# Antibody Fv design against a quorum-sensing-regulated virulence factor

The target was a quorum-sensing-regulated virulence factor from Cyclobacteriaceae.

Target sequence: MRLRDTDPMPFGKYQGTPMANVPDSYLLWLYSKYKEQVAEGKEIRGDSHRVMLYIENFGVHNLKP

Starting Fv, with heavy (HC) and light (LC) chains each numbered sequentially: VH: QVQLVQSGAEVKKPGSSVKVSCKASGGNLDIAVASWVRQAPGQGLEYLGEVMLRPGPANYNKKFKGRVTITADKSTSTAYMELSSLRSEDTAVYYCARNEERGFEDYLGIAYWGQGTMVTVSS VL: DVVMTQSPLSLPVTLGQPASISCRSSQSLVFSNGDTKLNWFQQRPGQSPRRLIYKVSNRASGVPDRFSGSGSGTDFTLKISRVEAEDVGVYYCMQEFQLSPTFGQGTKLEIK

The two are predicted to dock like this:
């Protein structure tokens, strides 16, 4: 199910925080780790996939370091 | 094996500042978070704040906001806690603590503890 | 802030007998996925704290199975089935439901 800005972060340090309120630097770091896993041939599943899609739909370039 | 090694004991005068270091090693440092917790003599545990050793903002206990600065040096995997405007009530053992690395989805924030750093504030 | 309240604050126990420590939170610690981030720590005299239990009931590595945790929502219990001399110390519960964790006041376990 697609994550919206008001939905809670499903896991990790910011679990329970509305997605819009999760720090951009944390999301950028997390996204970079997902890209590393994909480059190694790993599949991103479950709640990680939902978060990855959220970041991509928001636009990676819109996240500020 | 996760290790946390803290800087040595300090004696400070009221009104000054102290900066305690915590060098982290072992485990996955890319997801490591250093937390700071203090314990006054004979008292309980009190959270001060935390920082990721890589990117990410610090988080602070609101009680100490304005007096505590928590930073990290990525190149040395070292966290720092600086407490300013010291008072005698700040006399305590200052611990750093570290999360358990369980990948990105399973966060357990205070899992391993450093040896503690005694900070004594007296005139 | 979530307030964590322990009872008793002082717990004298006869060697070899069971001990039970209560921890209550001022609000639920349960996330929507069912995770409950309630942890227990032991601090032996003169030592740093060490983690005993995470997520209510999971023993940390190296913790003897005489330690167990239970509870739900706002009420949690740490049990020691058979107290040994090495169990002397102060026990703390801690919540990680909020970004800023909070500790209970501590329960001092002593051999009587």
């Amino acid at each position: 199910m697609r994550l919206r800005d008001t939905d809670p972060m499903p896991f990790g340090k910011y679990q329970g925080t509305p997605m819009a309120n999760v720090p951009d630097s944390y999301l950028l770091w997390l996204y970079s780790k997902y890209k590393e896993q994909v480059a190694e041939g790993k599949e991103i599943r479950g709640d990680s996939h939902r978060v990855m899609l959220y970041i991509e739909n928001f636009g990676v370039h819109n996240l500020k370091p | 094996q996760v290790q946390l090694v803290q800087s040595g004991a300090e004696v400070k005068k009221p009104g000054s500042s102290v900066k305690v270091s915590c060098k982290a090693s072992g485990g996955n440092l890319d997801i490591a978070v250093a937390s700071w917790v203090r314990q006054a003599p004979g008292q309980g545990l009190e959270y001060l704040g935390e920082v990721m050793l890589r990117p990410g903002p610090a988080n602070y206990n609101k009680k100490f906001k304005g007096r505590v600065t928590i930073t990290a040096d990525k190149s040395t995997s070292t966290a720092y806690m600086e407490l300013s405007s010291l008072r005698s009530e700040d006399t305590a053992v200052y611990y750093c603590a570290r999360n358990e690395e369980r990948g990105f989805e399973d966060y357990l924030g205070i899992a391993y503890w450093g040896q503690g750093t005694m900070v004594t504030v007296s005139s | 802030d979530v307030v964590m309240t322990q009872s008793p604050l002082s717990l004298p126990v006869t060697l070899g007998q069971p001990a039970s420590i209560s921890c209550r939170s001022s609000q639920s610690l349960v996330f929507s996925n069912g995770d409950t981030k309630l942890n227990w720590f032991q601090q032996r005299p003169g030592q740093s704290p060490r983690r005993l239990i995470y997520k209510v009931s999971n023993r940390a590595s190296g913790v003897p199975d005489r330690f167990s945790g239970s509870g739900s929502g706002t009420d949690f219990t740490l049990k020691i089935s058979r107290v040994e001399a090495e169990d002397v110390g102060v026990y703390y519960c801690m919540q990680e439901f909020q970004l800023s964790p909070t500790f209970g006041q501590g329960t001092k376990l002593e051999i009587k």

All structures and binding outcomes described here were computed rather than measured.

## Around the target's G12–Q15 loop and W29

The first variant carried HC Y107A/LC F31N. In the starting design, the initial baseline, HC Y107 lay against target G12 and K13, and LC F31 against target Q15. Predicted binding worsened sharply. No reliable complex could be modelled, perhaps because two aromatic surfaces were removed together.

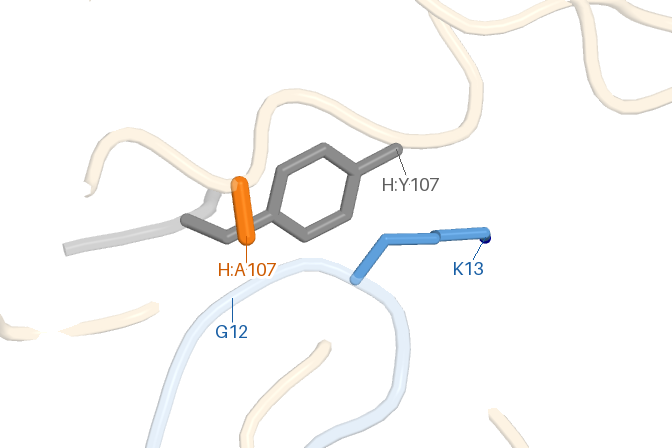
HC Y107A is shown with the old side chain in gray, the new one in orange, and target G12 and K13 in blue. The close-ups each come from a single predicted structure, whose polar contacts are dashed; the discussion ignores those that don't recur across predictions.

LC F31V changed only the ring beside target Q15. The complex was likely far looser than the baseline. Its geometry was again uncertain, suggesting that a small, branched hydrophobic side chain could not replace the flat ring.

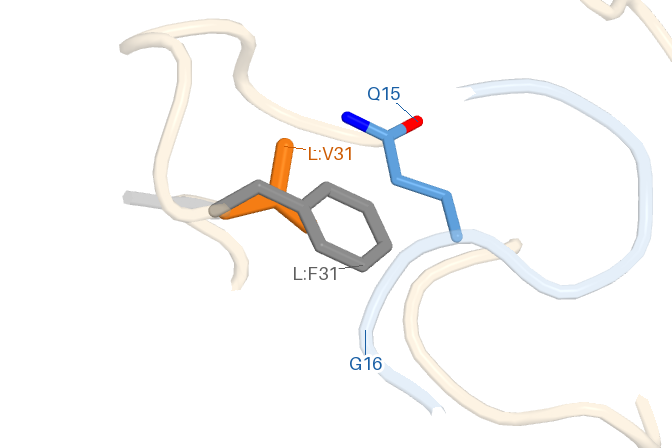
LC F31V is overlaid on the baseline pose beside target Q15 and G16.

HC I31Y replaced an isoleucine resting on target W29. The edit boosted predicted affinity and joined the baseline. Tyrosine kept that contact, and HC E105 gained a hydrogen bond to target Y34. An aromatic ring probably matched the broad tryptophan face better.

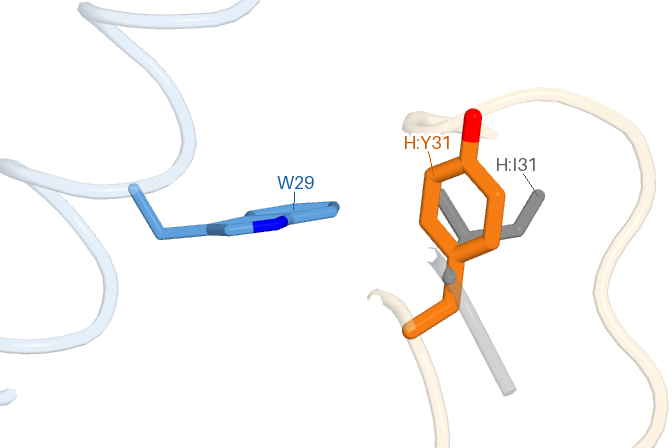
HC I31Y is shown beside target W29.

## Around target K13

HC Y107H put a smaller ring in place of the tyrosine covering target G12 and K13. The expected effect on affinity was detrimental. Histidine kept both contacts and HC M52 reached target K13, but LC K37 lost its hydrogen bond to the target G12 backbone. The smaller, more polar ring may have supported this loop less well.

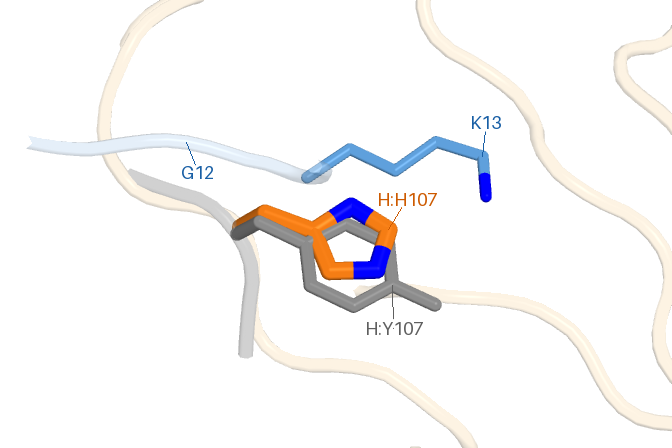
HC Y107H is shown with target G12 and K13.

HC Y107W enlarged the same ring over target G12 and K13. Modelled affinity was roughly maintained, and the baseline kept tyrosine. Tryptophan touched the same residues, so a large aromatic seemed sufficient, with nothing gained from extra bulk.

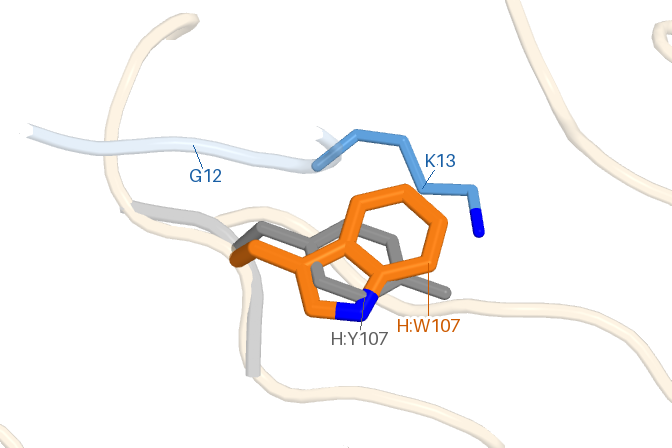
HC Y107W is shown with target G12 and K13.

HC E50Y/LC L99W replaced a glutamate salt-bridged to target K13 and a leucine touching target Y14. In short, the prediction was much worse. No dependable binding arrangement emerged. Either the lost charge pair or crowding by tryptophan could have been responsible.

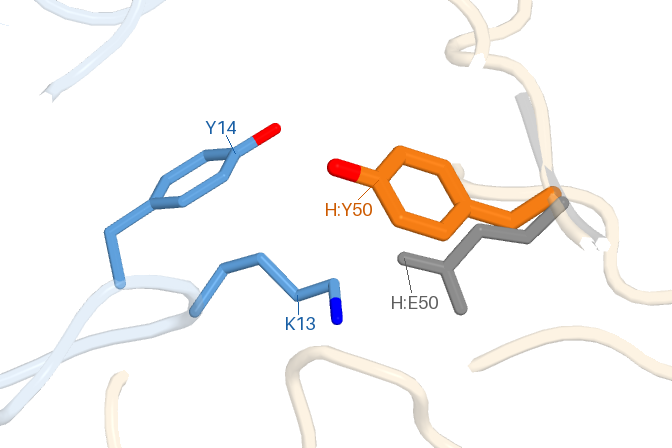
HC E50Y is overlaid on the baseline pose near target K13 and Y14.

HC A58K/E101W altered two residues that had no consistent contact with the target. Predicted binding improved, and both edits entered the baseline. HC K58 still made no lasting contact, whereas HC W101 met target K13 and Y26. HC P55 gained contacts with target Y26 and W29, while HC D30 lost its contact with W29. Added burial by tryptophan was a plausible reason, although this variant did not separate the edits.

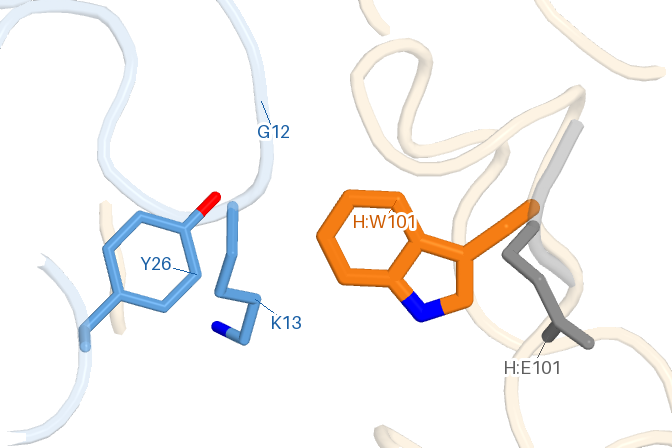
HC E101W is shown with target G12, K13 and Y26.

## CDR-L1 and target Q15

LC F31N, now made alone, replaced the ring lying on target Q15 and G16. The complex was likely much looser than the baseline. Asparagine retained only Q15. The heavy chain also shifted: HC V33, M52 and P55 lost target K13, Y26 and S25, respectively, while HC M52 gained target W29 and HC P57 gained target S25 and Y26. As with valine, losing the broad ring seemed to unsettle the interface.

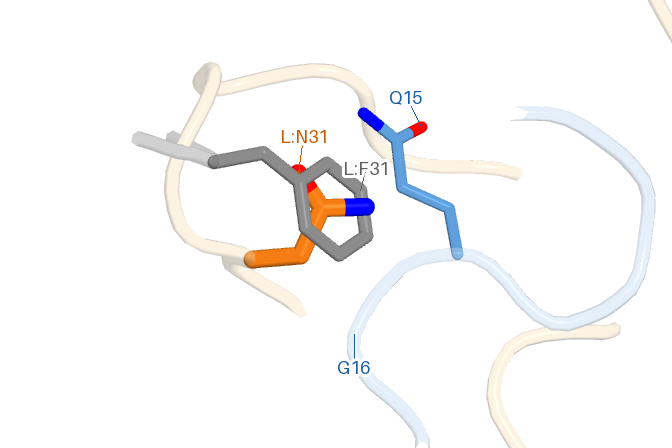
LC F31N is shown beside target Q15 and G16.

LC D35N neutralized an aspartate that only grazed target Q15. The edit severely compromised predicted affinity. Asparagine both rested against Q15 and hydrogen-bonded to it, yet the heavy-chain contacts rearranged as they had with LC F31N. Because the two side chains are similar in size, the lost negative charge was a likely cause.

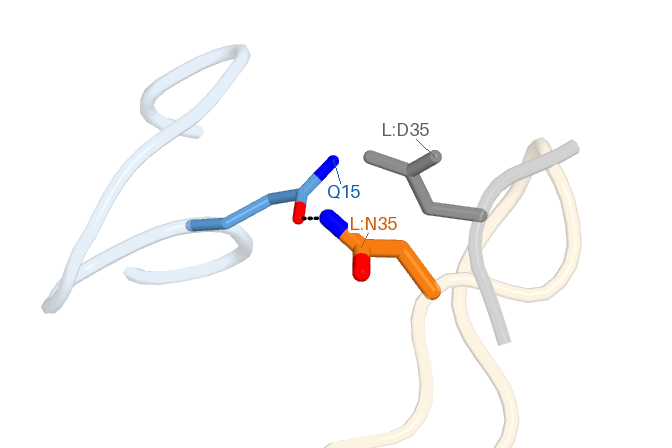
LC D35N is shown beside target Q15.

LC D35S shortened the same side chain at the edge of target Q15. The expected effect was strongly detrimental. Serine also hydrogen-bonded to Q15, but the same heavy-chain contacts disappeared as others formed. Both neutral replacements thus pointed to a role for the carboxylate, perhaps in organizing CDR-L1, which a direct hydrogen bond did not replace.

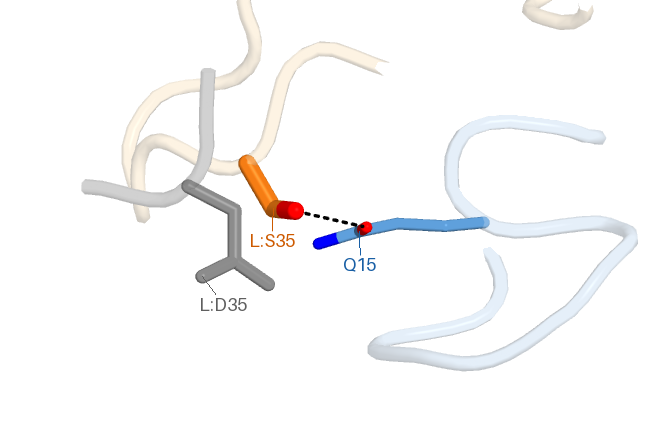
LC D35S is shown beside target Q15.

## CDR-H3 and the target's helical face

HC W101L replaced the tryptophan spanning target K13 and Y26. Computed affinity fell far below the baseline. Leucine made no stable target contact, and HC V33, M52 and P55 again lost partners. This isolated the importance of the tryptophan, which probably had the reach to bridge the target's loop and helix.

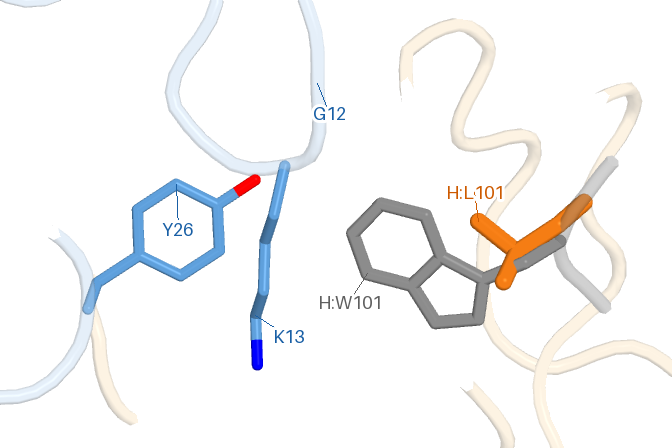
HC W101L is shown with target G12, K13 and Y26.

HC F104P/LC D35N changed the phenylalanine nestled among target W29, L30, K33, Y34 and Q37, along with the aspartate near target Q15. In brief, the prediction was far worse. Proline retained only K33. LC N35 hydrogen-bonded to target Q15, while LC K37 lost its own bond there. Stripping the helical patch probably hurt, but LC D35N had been very costly alone, so proline's share remained unknown.

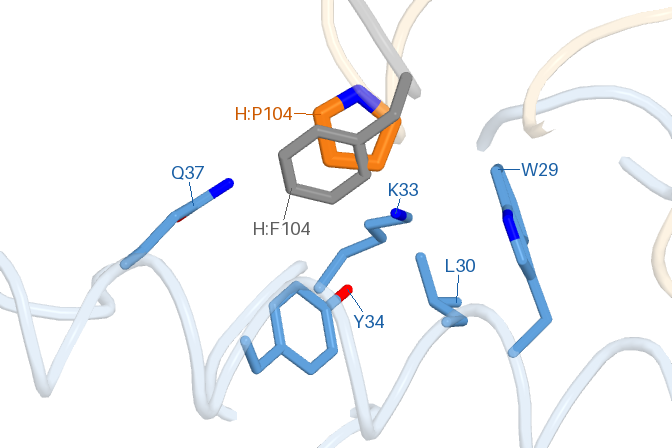
HC F104P is shown with target W29, L30, K33, Y34 and Q37.

HC F104R changed only the phenylalanine in that patch between target W29 and Q37. Predicted binding worsened greatly. The Fv could not be placed reliably on the target. A flexible, positively charged side chain was probably ill suited to a largely hydrophobic site bordered by target K33.

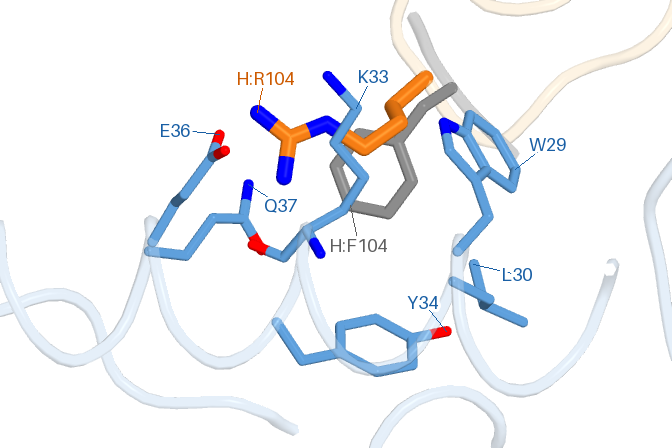
HC F104R is overlaid on the baseline pose among target W29, L30, K33, Y34, E36 and Q37.

## CDR-H1, CDR-H2 and CDR-L1

HC Y31M/E50Y replaced the tyrosine on target W29 and the glutamate paired with target K13. The complex was likely far looser than the baseline. HC M31 touched target W29 and K33, and HC Y50 lay against target K13 and hydrogen-bonded to Y14. However, the salt bridge was gone, and HC P55 lost target S25, Y26 and W29. Both variants containing HC E50Y fared badly, which suggested that the charge pair mattered, though neither isolated it.

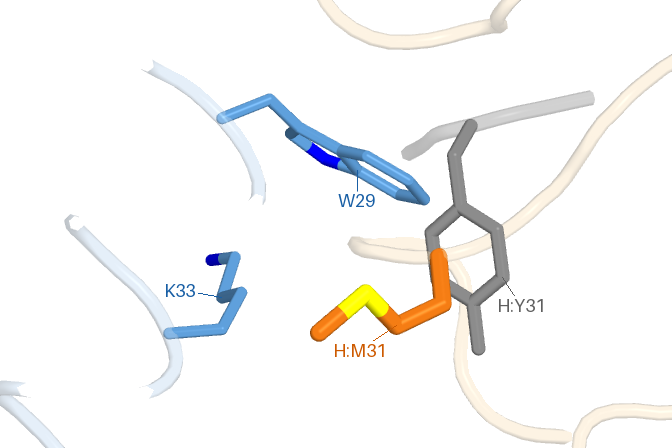
HC Y31M is shown beside target W29 and K33.

LC F31T put a small polar residue in place of the ring on target Q15 and G16. The edit heavily compromised modelled affinity. Threonine scarcely reached Q15, and the heavy-chain contacts shifted as with LC F31N. Valine, asparagine and threonine differed in polarity but fared alike, so the missing feature was probably ring surface.

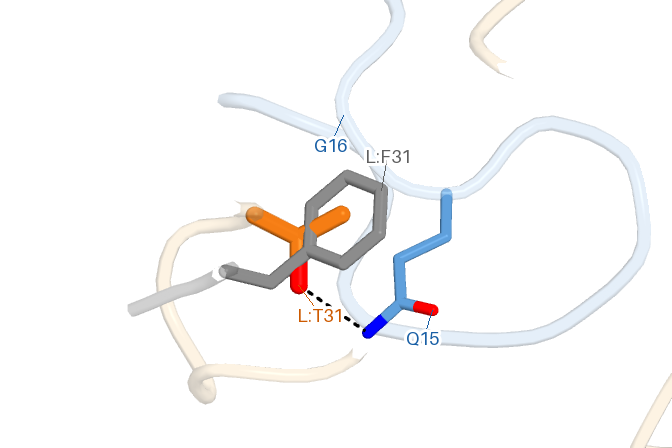
LC F31T is shown beside target Q15 and G16.

HC P55L replaced a proline that sat against target S25, Y26 and W29. The expected effect on affinity was beneficial, and the edit entered the baseline. Leucine kept Y26 and W29 and made a backbone hydrogen bond to S25. HC M52 gained target Y14, although HC D30 lost its salt bridge to target K33. Unlike proline, leucine has a backbone NH and a flexible side chain, which may have let CDR-H2 settle against the helix.

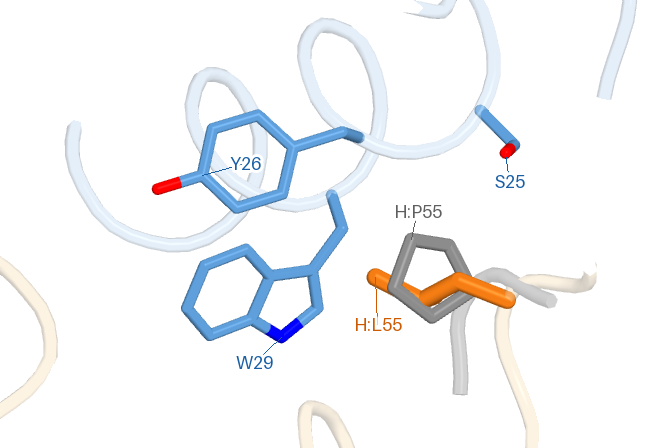
HC P55L is shown with target S25, Y26 and W29.

## The interface as a whole

The best design carried HC I31Y/P55L/A58K/E101W and was predicted to bind far better than the start, with a confidently modelled interface.

Final sequence: VH: QVQLVQSGAEVKKPGSSVKVSCKASGGNLDYAVASWVRQAPGQGLEYLGEVMLRLGPKNYNKKFKGRVTITADKSTSTAYMELSSLRSEDTAVYYCARNEWRGFEDYLGIAYWGQGTMVTVSS VL: DVVMTQSPLSLPVTLGQPASISCRSSQSLVFSNGDTKLNWFQQRPGQSPRRLIYKVSNRASGVPDRFSGSGSGTDFTLKISRVEAEDVGVYYCMQEFQLSPTFGQGTKLEIK

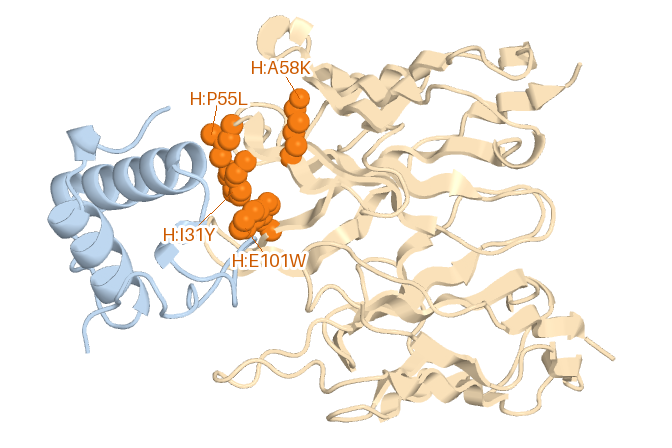
The whole final complex is shown with the target in pale blue, the binder in pale orange, and side chains that differ from the start as orange spheres.

On the target's helical face, the predictions favored large hydrophobic side chains: phenylalanine at HC 104 in the W29–Q37 patch, tyrosine at HC 31 on W29, leucine at HC 55 on Y26 and W29, and tryptophan at HC 101 linking Y26 to K13.

Along the target's loop, they favored tyrosine or tryptophan at HC 107 over G12 and K13, phenylalanine at LC 31 over Q15 and G16, and aspartate at LC 35, which in the final design joined LC N33 and K37 in hydrogen bonding to target Q15. Keeping HC E50 opposite target K13 and LC L99 on target Y14 also seemed preferable, though that evidence came only from paired edits.

The predictions disfavored shrinking the aromatic anchors, putting a positive charge at HC 104, and neutralizing LC D35, even in exchange for a new hydrogen bond.